The starting design is a nanobody modelled against an archaeal ArsR family transcriptional regulator, or possibly one domain of it. Every structure and every effect on binding described here comes from computation, not experiment.

Target: MDKEREVASIFKALSDENRVKIVEFLREGERCVCEIVPFIGTSQSNVSQHLRVLREAGVIDYRRDGKKIMYFVVFKDVFDILDTVYATTTQMMNASE

Starting nanobody: QVQLQESGGGLVQAGGSLRLSCAVSGSIFELYDTDWYRQAPGKQRELVASLGSNGSTKYADSVKGRFTITRDNAKNTVYLQMNSLKPEDTAVYYCHAIVRRSPDSIRGYGYWGQGTQVTVSS

Predicted starting complex, target first:
């Protein structure tokens, strides 16, 4: 029961273009909010809402580093999921050309 | 409570080797993912090596071929073997572990060690 609910929460958190972009930005390590906001290009409050959704689903977490808040991925299998989807998308694009 | 203790840092000449250890202790169900980060003075902490629950590894380009991450699940200990060390590898090295607290949940919780200094002299 409980694991399927957690799985569903993860997919709901990933069903947004900007949240996927945030997760991708974190692929190579931690980033501060000061880097994430300009990378996404929306308001700080909008980015903060996305970060909260991802954290509540257990995809990302943060640590404080002085005045900075540093985000990182804790559900690292998310990258295998994304890479599988990308591979399928590439196959579809190649087939339609 | 979960605690991470790094050891094995120190001063070494360029071209030398060190092996860092990170012992994970406390109330955990499973040690899931483990990473090594490093932070040079005035720089942001950067991912150096990652070892996933399925055994997959990932390395920063700057250390690939020189560093190897491994894990001993019986001891809940993560290792970073650092060969062919360069002055550029000088940093505080931090262990980061993602643990599961219960067999009934897939949720991971991240914990950080306090760091161990590695200094590579020319």
């Amino acid at each position: 029961m409980d694991k399927e609910r957690e799985v569903a929460s993860i997919f709901k958190a990933l069903s947004d273009e900007n949240r996927v972009k945030i997760v991708e930005f974190l692929r190579e390590g931690e980033r501060c909010v000061c880097e994430i906001v300009p990378f996404i290009g929306t308001s700080q409050s909008n980015v903060s809402q996305h970060l909260r959704v991802l954290r509540e689903a257990g995809v990302i977490d943060y640590r404080r580093d002085g005045k900075k808040i540093m985000y990182f991925v804790v559900f690292k299998d998310v990258f295998d999921i994304l890479d599988t989807v990308y591979a399928t998308t590439t196959q579809m694009m190649n087939a339609s050309e | 409570q979960v605690q991470l203790q790094e050891s094995g840092g120190g001063l070494v000449q360029a071209g030398g080797s060190l092996r860092l250890s990170c012992a994970v202790s406390g109330s955990i169900f499973e040690l899931y993912d483990t990473d090594w980060y490093r932070q040079a003075p005035g720089k942001q902490r950067e991912l150096v090596a990652s070892l996933g629950s399925n055994g997959s590894t990932k390395y920063a380009d700057s250390v690939k071929g020189r560093f190897t991450i491994t894990r001993d699940n019986a001891k809940n200990t993560v290792y970073l073997q650092m060969n062919s060390l360069k002055p550029e590898d000088t940093a505080v090295y931090y262990c980061h572990a993602i643990v599961r607290r219960s067999p009934d949940s897939i949720r991971g919780y991240g914990y950080w060690g306090q760091g161990t200094q590695v200094t590579v002299s020319s």

Residues are numbered sequentially along each chain, not by an antibody scheme, and belong to the nanobody unless labelled as the target's. CDR3 lies against the target's first helix and reaches across to target V74. CDR1 and CDR2 gather around target K76 and D77, while framework side chains meet the target's E28–E30 loop and strand residues R63 and F72.

## Mutant 1: positions 105 and 107

S105→Q + R107→S comes out far behind the starting design in the prediction. Originally, S105 hydrogen-bonds to target E6, and R107 to the backbone of target R55 and E56. Serine probably lacks arginine's reach, but the mutant cannot be placed reliably, leaving its contacts unknown.

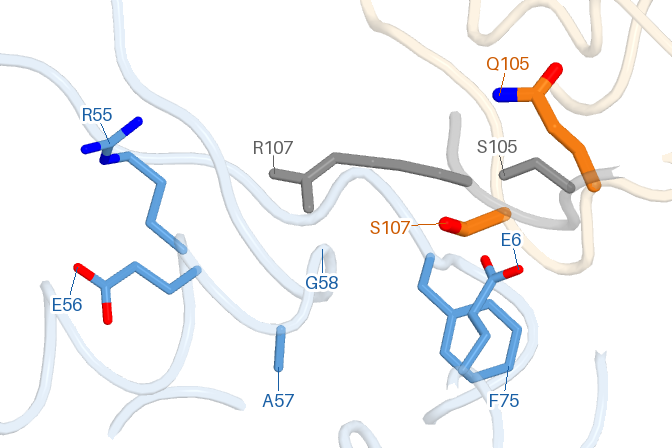
S105→Q + R107→S near target E6, R55 and E56, with old side chains gray, new ones orange and target residues blue. These views use one predicted model apiece and draw its polar contacts as dashes; the text goes by what most predictions agree on, which may be fewer bonds.

## Mutant 2: positions 35 and 98

D35→S + I98→N scores far below the start. It gives up both the charge that pairs with target K76 and the hydrocarbon resting against target V74 and K76. Either loss could matter; no dependable binding geometry emerges.

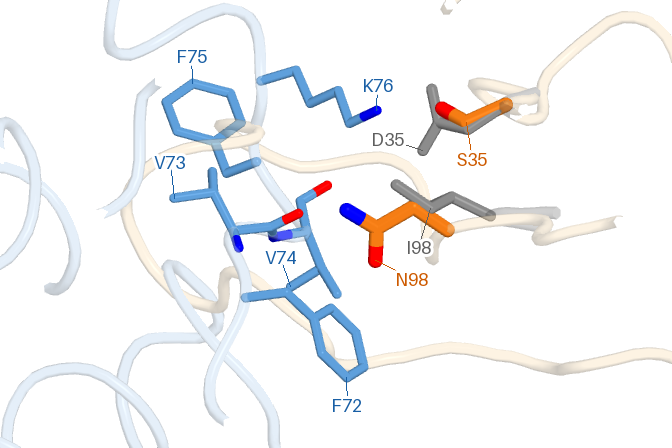
D35→S + I98→N overlaid on the earlier pose, near target V74 and K76.

## Mutant 3: positions 35 and 100

D35→P + R100→A is expected to reduce affinity greatly. Removing R100 should ease repulsion from target K3, but proline cannot form D35's salt bridge and may distort the backbone. The complex's arrangement becomes uncertain.

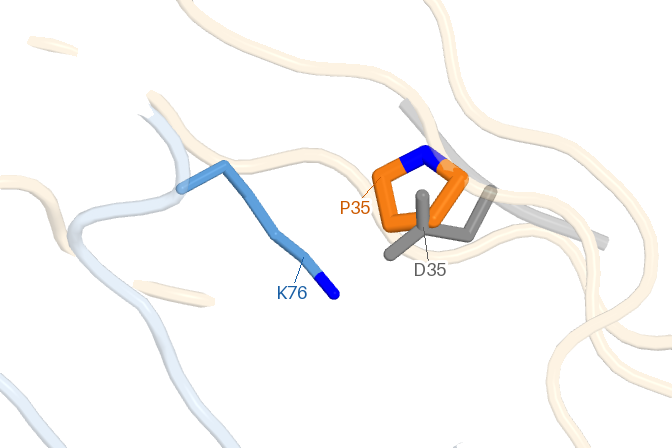
D35→P beside target K76.

## Mutant 4: positions 50 and 108

S50→F + G108→S is predicted to be very harmful. S50 hydrogen-bonds to target K76, and G108 only grazes target V74. Phenylalanine loses the hydroxyl and may crowd the lysine, though no trustworthy pose is available to check this.

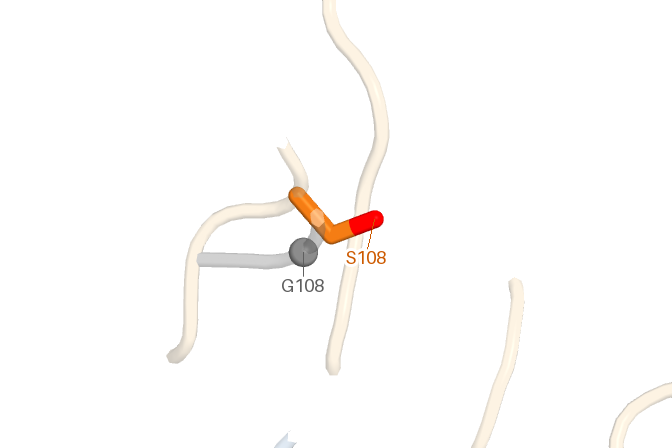
G108→S overlaid on the earlier pose, with no target residue close enough to draw.

## Mutant 5: positions 58 and 103

K58→S + P103→S comes out behind in the prediction, its placement unresolved. Serine cannot reproduce K58's salt bridge to target E28. Replacing proline may also loosen the loop where its backbone hydrogen-bonds to target K3.

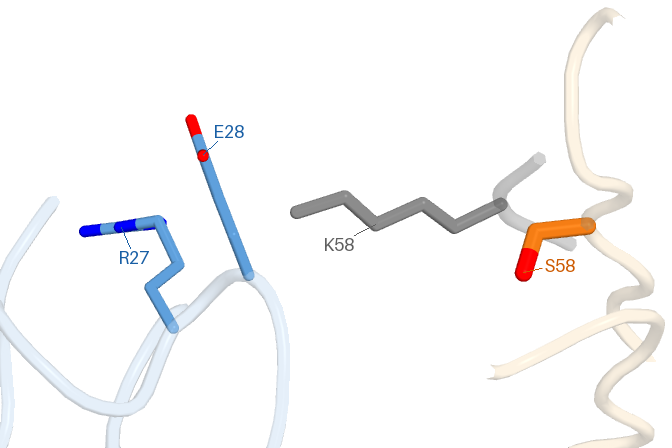
K58→S near target R27 and E28.

## Mutant 6: positions 105 and 107 again

S105→Q + R107→G scores far below the start, again without a reliable pose. Glycine has no side chain to reach the backbone of target R55 and E56. Since mutant 1 shares the glutamine, disturbing the bond to target E6 is an equally plausible cause.

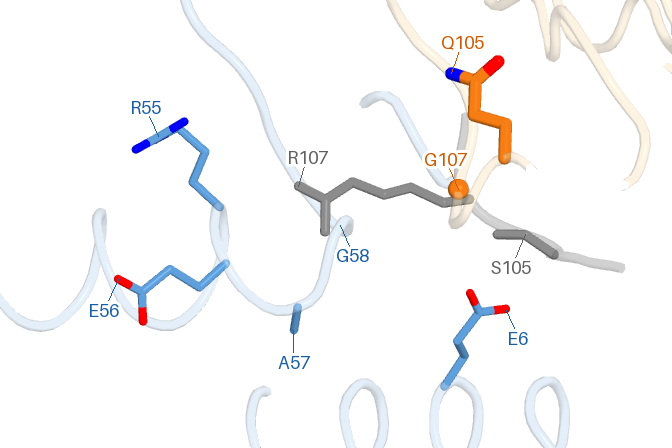
S105→Q + R107→G overlaid on the earlier pose, near target E6, R55 and E56.

## Mutant 7: positions 33 and 110

D33→Y + G110→A is expected to be a stronger binder. Tyrosine keeps the contact with target K76, offering a broad ring to the lysine's hydrocarbon stem. G110 only brushes target V74, whereas alanine rests against target F72. Y32 also gains hydrogen bonds to the backbone of target K76 and D77. Both mutations carry forward in the best design so far.

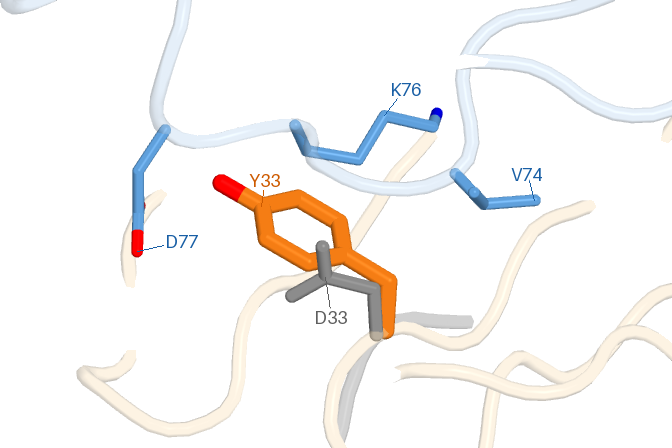
D33→Y near target V74, K76 and D77.

## Mutant 8: positions 32 and 110

Y32→T + A110→S scores level with the best design so far and is not kept. Threonine loses Y32's hydrogen bonds to target K76 and D77, but Y33 now bonds to target D77 and S50 to target K76, perhaps compensating. S110 still meets target F72.

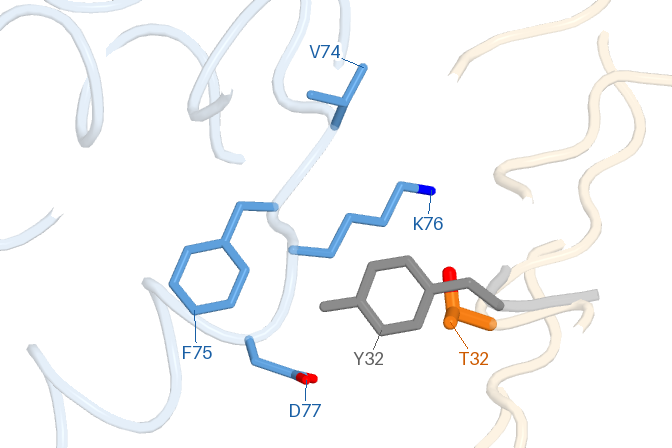
Y32→T near target F75, K76 and D77.

## Mutant 9: positions 58 and 110

K58→R + A110→S is predicted to be harmless but no improvement, and is set aside. K58 by now only skims target R27; arginine forms a salt bridge with target D80. The loss of Y32's hydrogen bonds may offset this gain. Serine again preserves the contact with target F72.

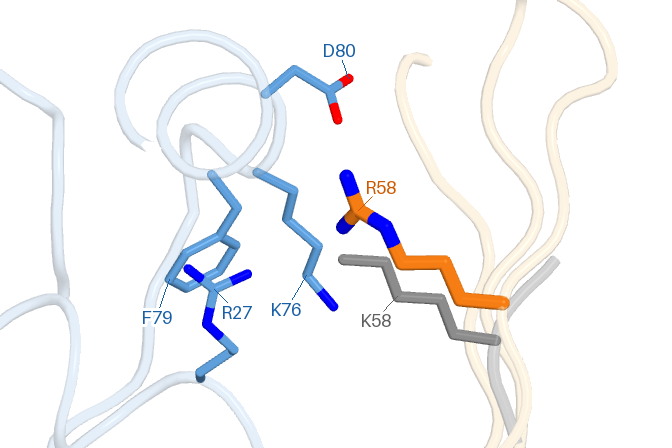
K58→R near target R27 and D80.

## Mutant 10: positions 32 and 98

Y32→Q + I98→M is expected to be a much weaker binder. Glutamine makes no lasting contact, and methionine keeps target V74 but loses target K76. Mutant 8 tolerates the loss of Y32, so suspicion falls on replacing the branched isoleucine with a flexible chain.

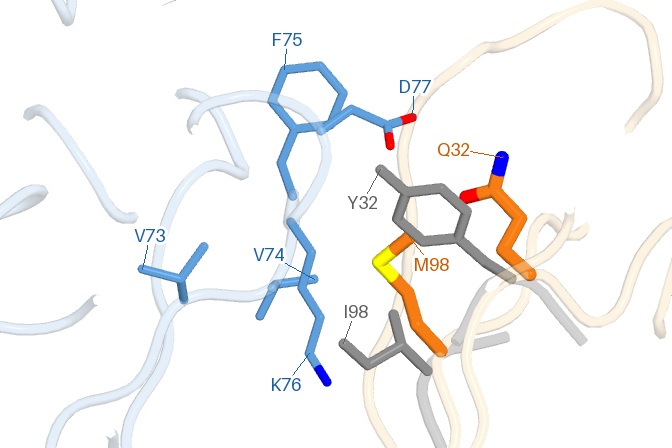
Y32→Q + I98→M near target V74, K76 and D77.

## Mutant 11: positions 32 and 105

Y32→G + S105→K falls far behind in the prediction, with no settled pose. Glycine removes the ring beside target D77. Lysine might seem suited to target E6, but may be too long for the space where serine bonds.

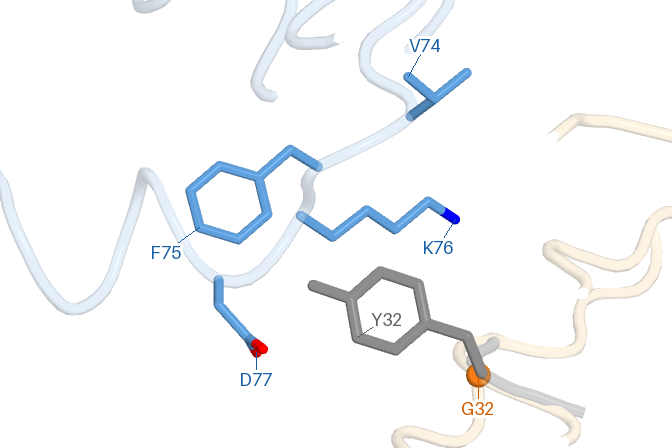
Y32→G near target K76 and D77.

## Mutant 12: positions 33 and 110

Y33→P + A110→G scores below the best design so far. Proline still touches target K76, but glycine gives up target F72 and Y32 loses its hydrogen bonds. This reverses much of mutant 7's gain in contacts, without separating the two positions.

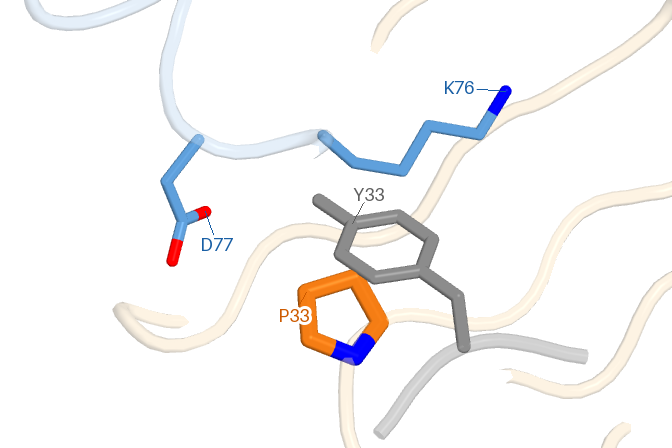
Y33→P beside target K76 and D77.

## Mutant 13: positions 53 and 108

S53→N + G108→P is expected to enhance affinity, and both mutations are kept. Position 53 has no steady contact before or after. Proline nestles against target V74 and F75, where glycine hardly reaches. Its nonpolar ring and stiffer backbone make it the likelier contributor, though it is not tested alone.

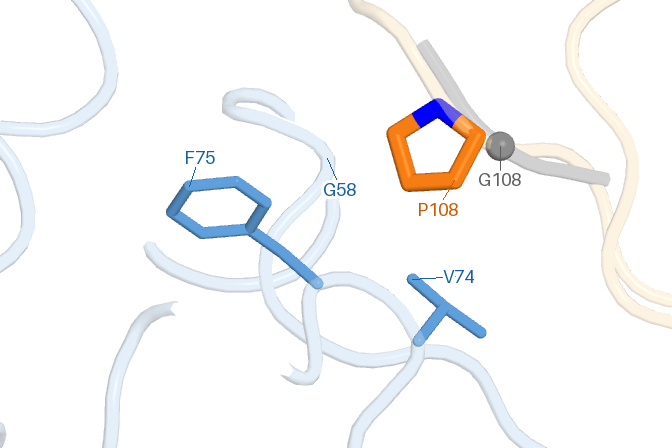
G108→P near target G58, V74 and F75.

## Mutant 14: positions 33 and 96

Y33→W + H96→V comes out ahead in the prediction and becomes the best design so far. Tryptophan keeps a larger ring against target K76, while valine relinquishes histidine's contact with target F72. Elsewhere, Y37, Q44 and L47 gain contacts with target E30, E35 and E28, respectively. A better-seated framework may explain the result.

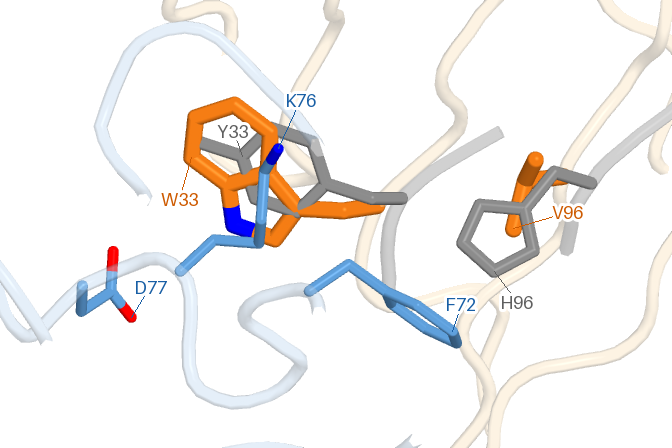
Y33→W + H96→V near target F72, K76 and D77.

## Mutant 15: positions 35 and 100

D35→Q + R100→I is predicted to be harmful. Neutral glutamine makes only glancing contact with target K76, and L47 leaves target E28 and G29. Isoleucine removes the like charge near target K3 but finds no partner, apparently too little to repay the lost salt bridge.

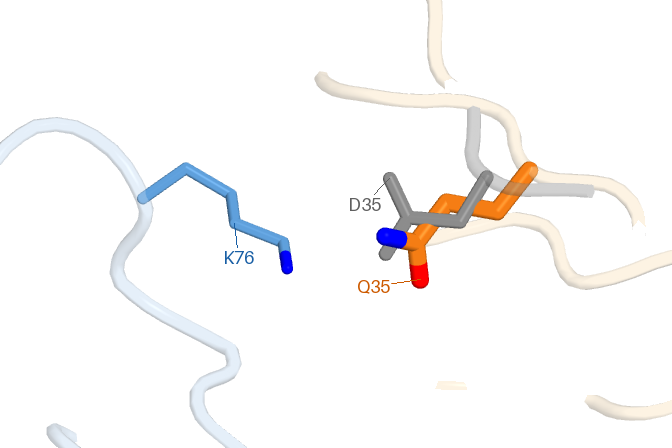
D35→Q beside target K76.

## Mutant 16: positions 35 and 108

D35→S + P108→S scores far below the best design so far. S35 loses touch with target K76, and S108 trades nonpolar contact with target V74 and F75 for a hydrogen bond to that valine's backbone. A new salt bridge from R100 to target D77 does not appear to compensate.

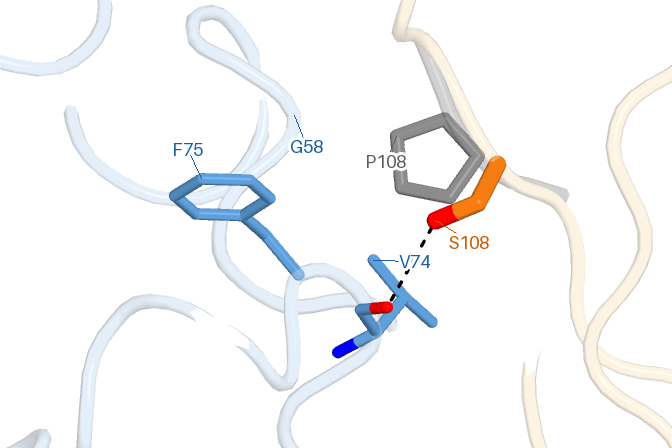
P108→S near target G58, V74 and F75.

## Mutant 17: positions 33 and 106

W33→D + I106→S is expected to reduce affinity sharply. Aspartate scarcely meets target K76 despite its opposite charge, and serine abandons isoleucine's hold on target K3, E6 and V7. The nanobody shifts, plausibly because both large nonpolar supports are gone.

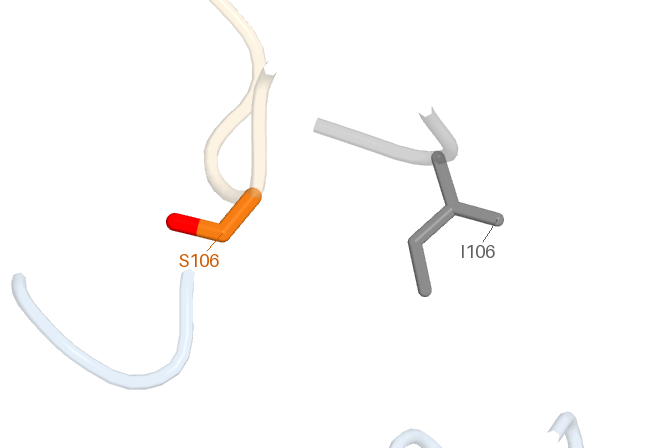
I106→S with the old binder overlaid on the new pose and no target residue close enough to draw.

## Mutant 18: positions 98 and 104

I98→L + D104→A is predicted to be very harmful and leaves the pose undetermined. D104 only brushes target K3 and E6, whereas I98 fits against target V74 and K76. Leucine's different branching may spoil that fit, although D104 could help shape the loop.

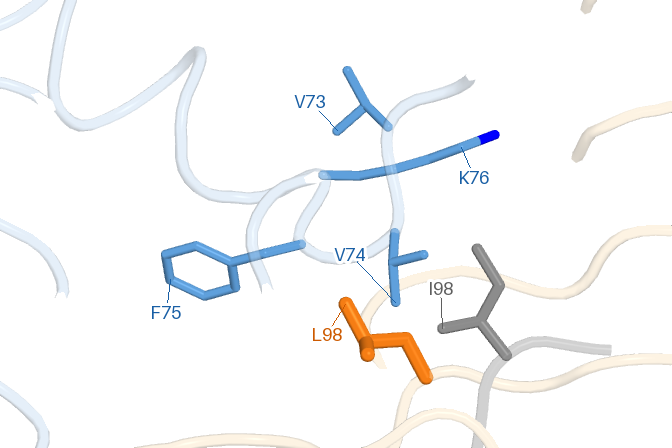
I98→L near target V74 and K76.

## What the target favors

The best design overall is mutant 14, carrying D33→W + S53→N + H96→V + G108→P + G110→A. It scores far above the start, with a confidently modelled interface.

Final nanobody: QVQLQESGGGLVQAGGSLRLSCAVSGSIFELYWTDWYRQAPGKQRELVASLGNNGSTKYADSVKGRFTITRDNAKNTVYLQMNSLKPEDTAVYYCVAIVRRSPDSIRPYAYWGQGTQVTVSS

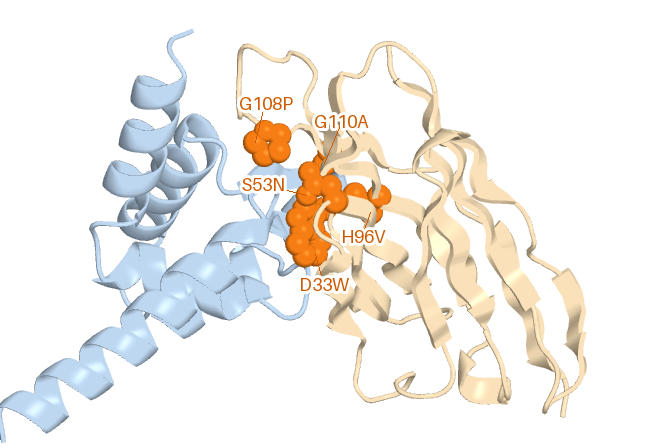
The final complex, with the target pale blue, the nanobody pale orange and side chains that differ from the start as orange spheres.

The predictions favor surrounding target K76 with an acid at 35, an aromatic ring at 33 and isoleucine at 98. The target's nonpolar F72, V74 and F75 suit proline at 108 and a small side chain, alanine or serine, at 110. Its first helix is met by S105 and hydrophobic I106, while R107 reaches the backbone of target R55 and E56. Framework residues Y37, Q44, L47 and W112 complete the surface. Positions 32 and 58 allow some variation.

Since mutations always come in pairs, individual preferences remain inferences. The predictions argue against neutralizing D35, reshaping I98, enlarging S105 or shortening I106 and R107, and against trading close nonpolar contact for a new hydrogen bond or salt bridge.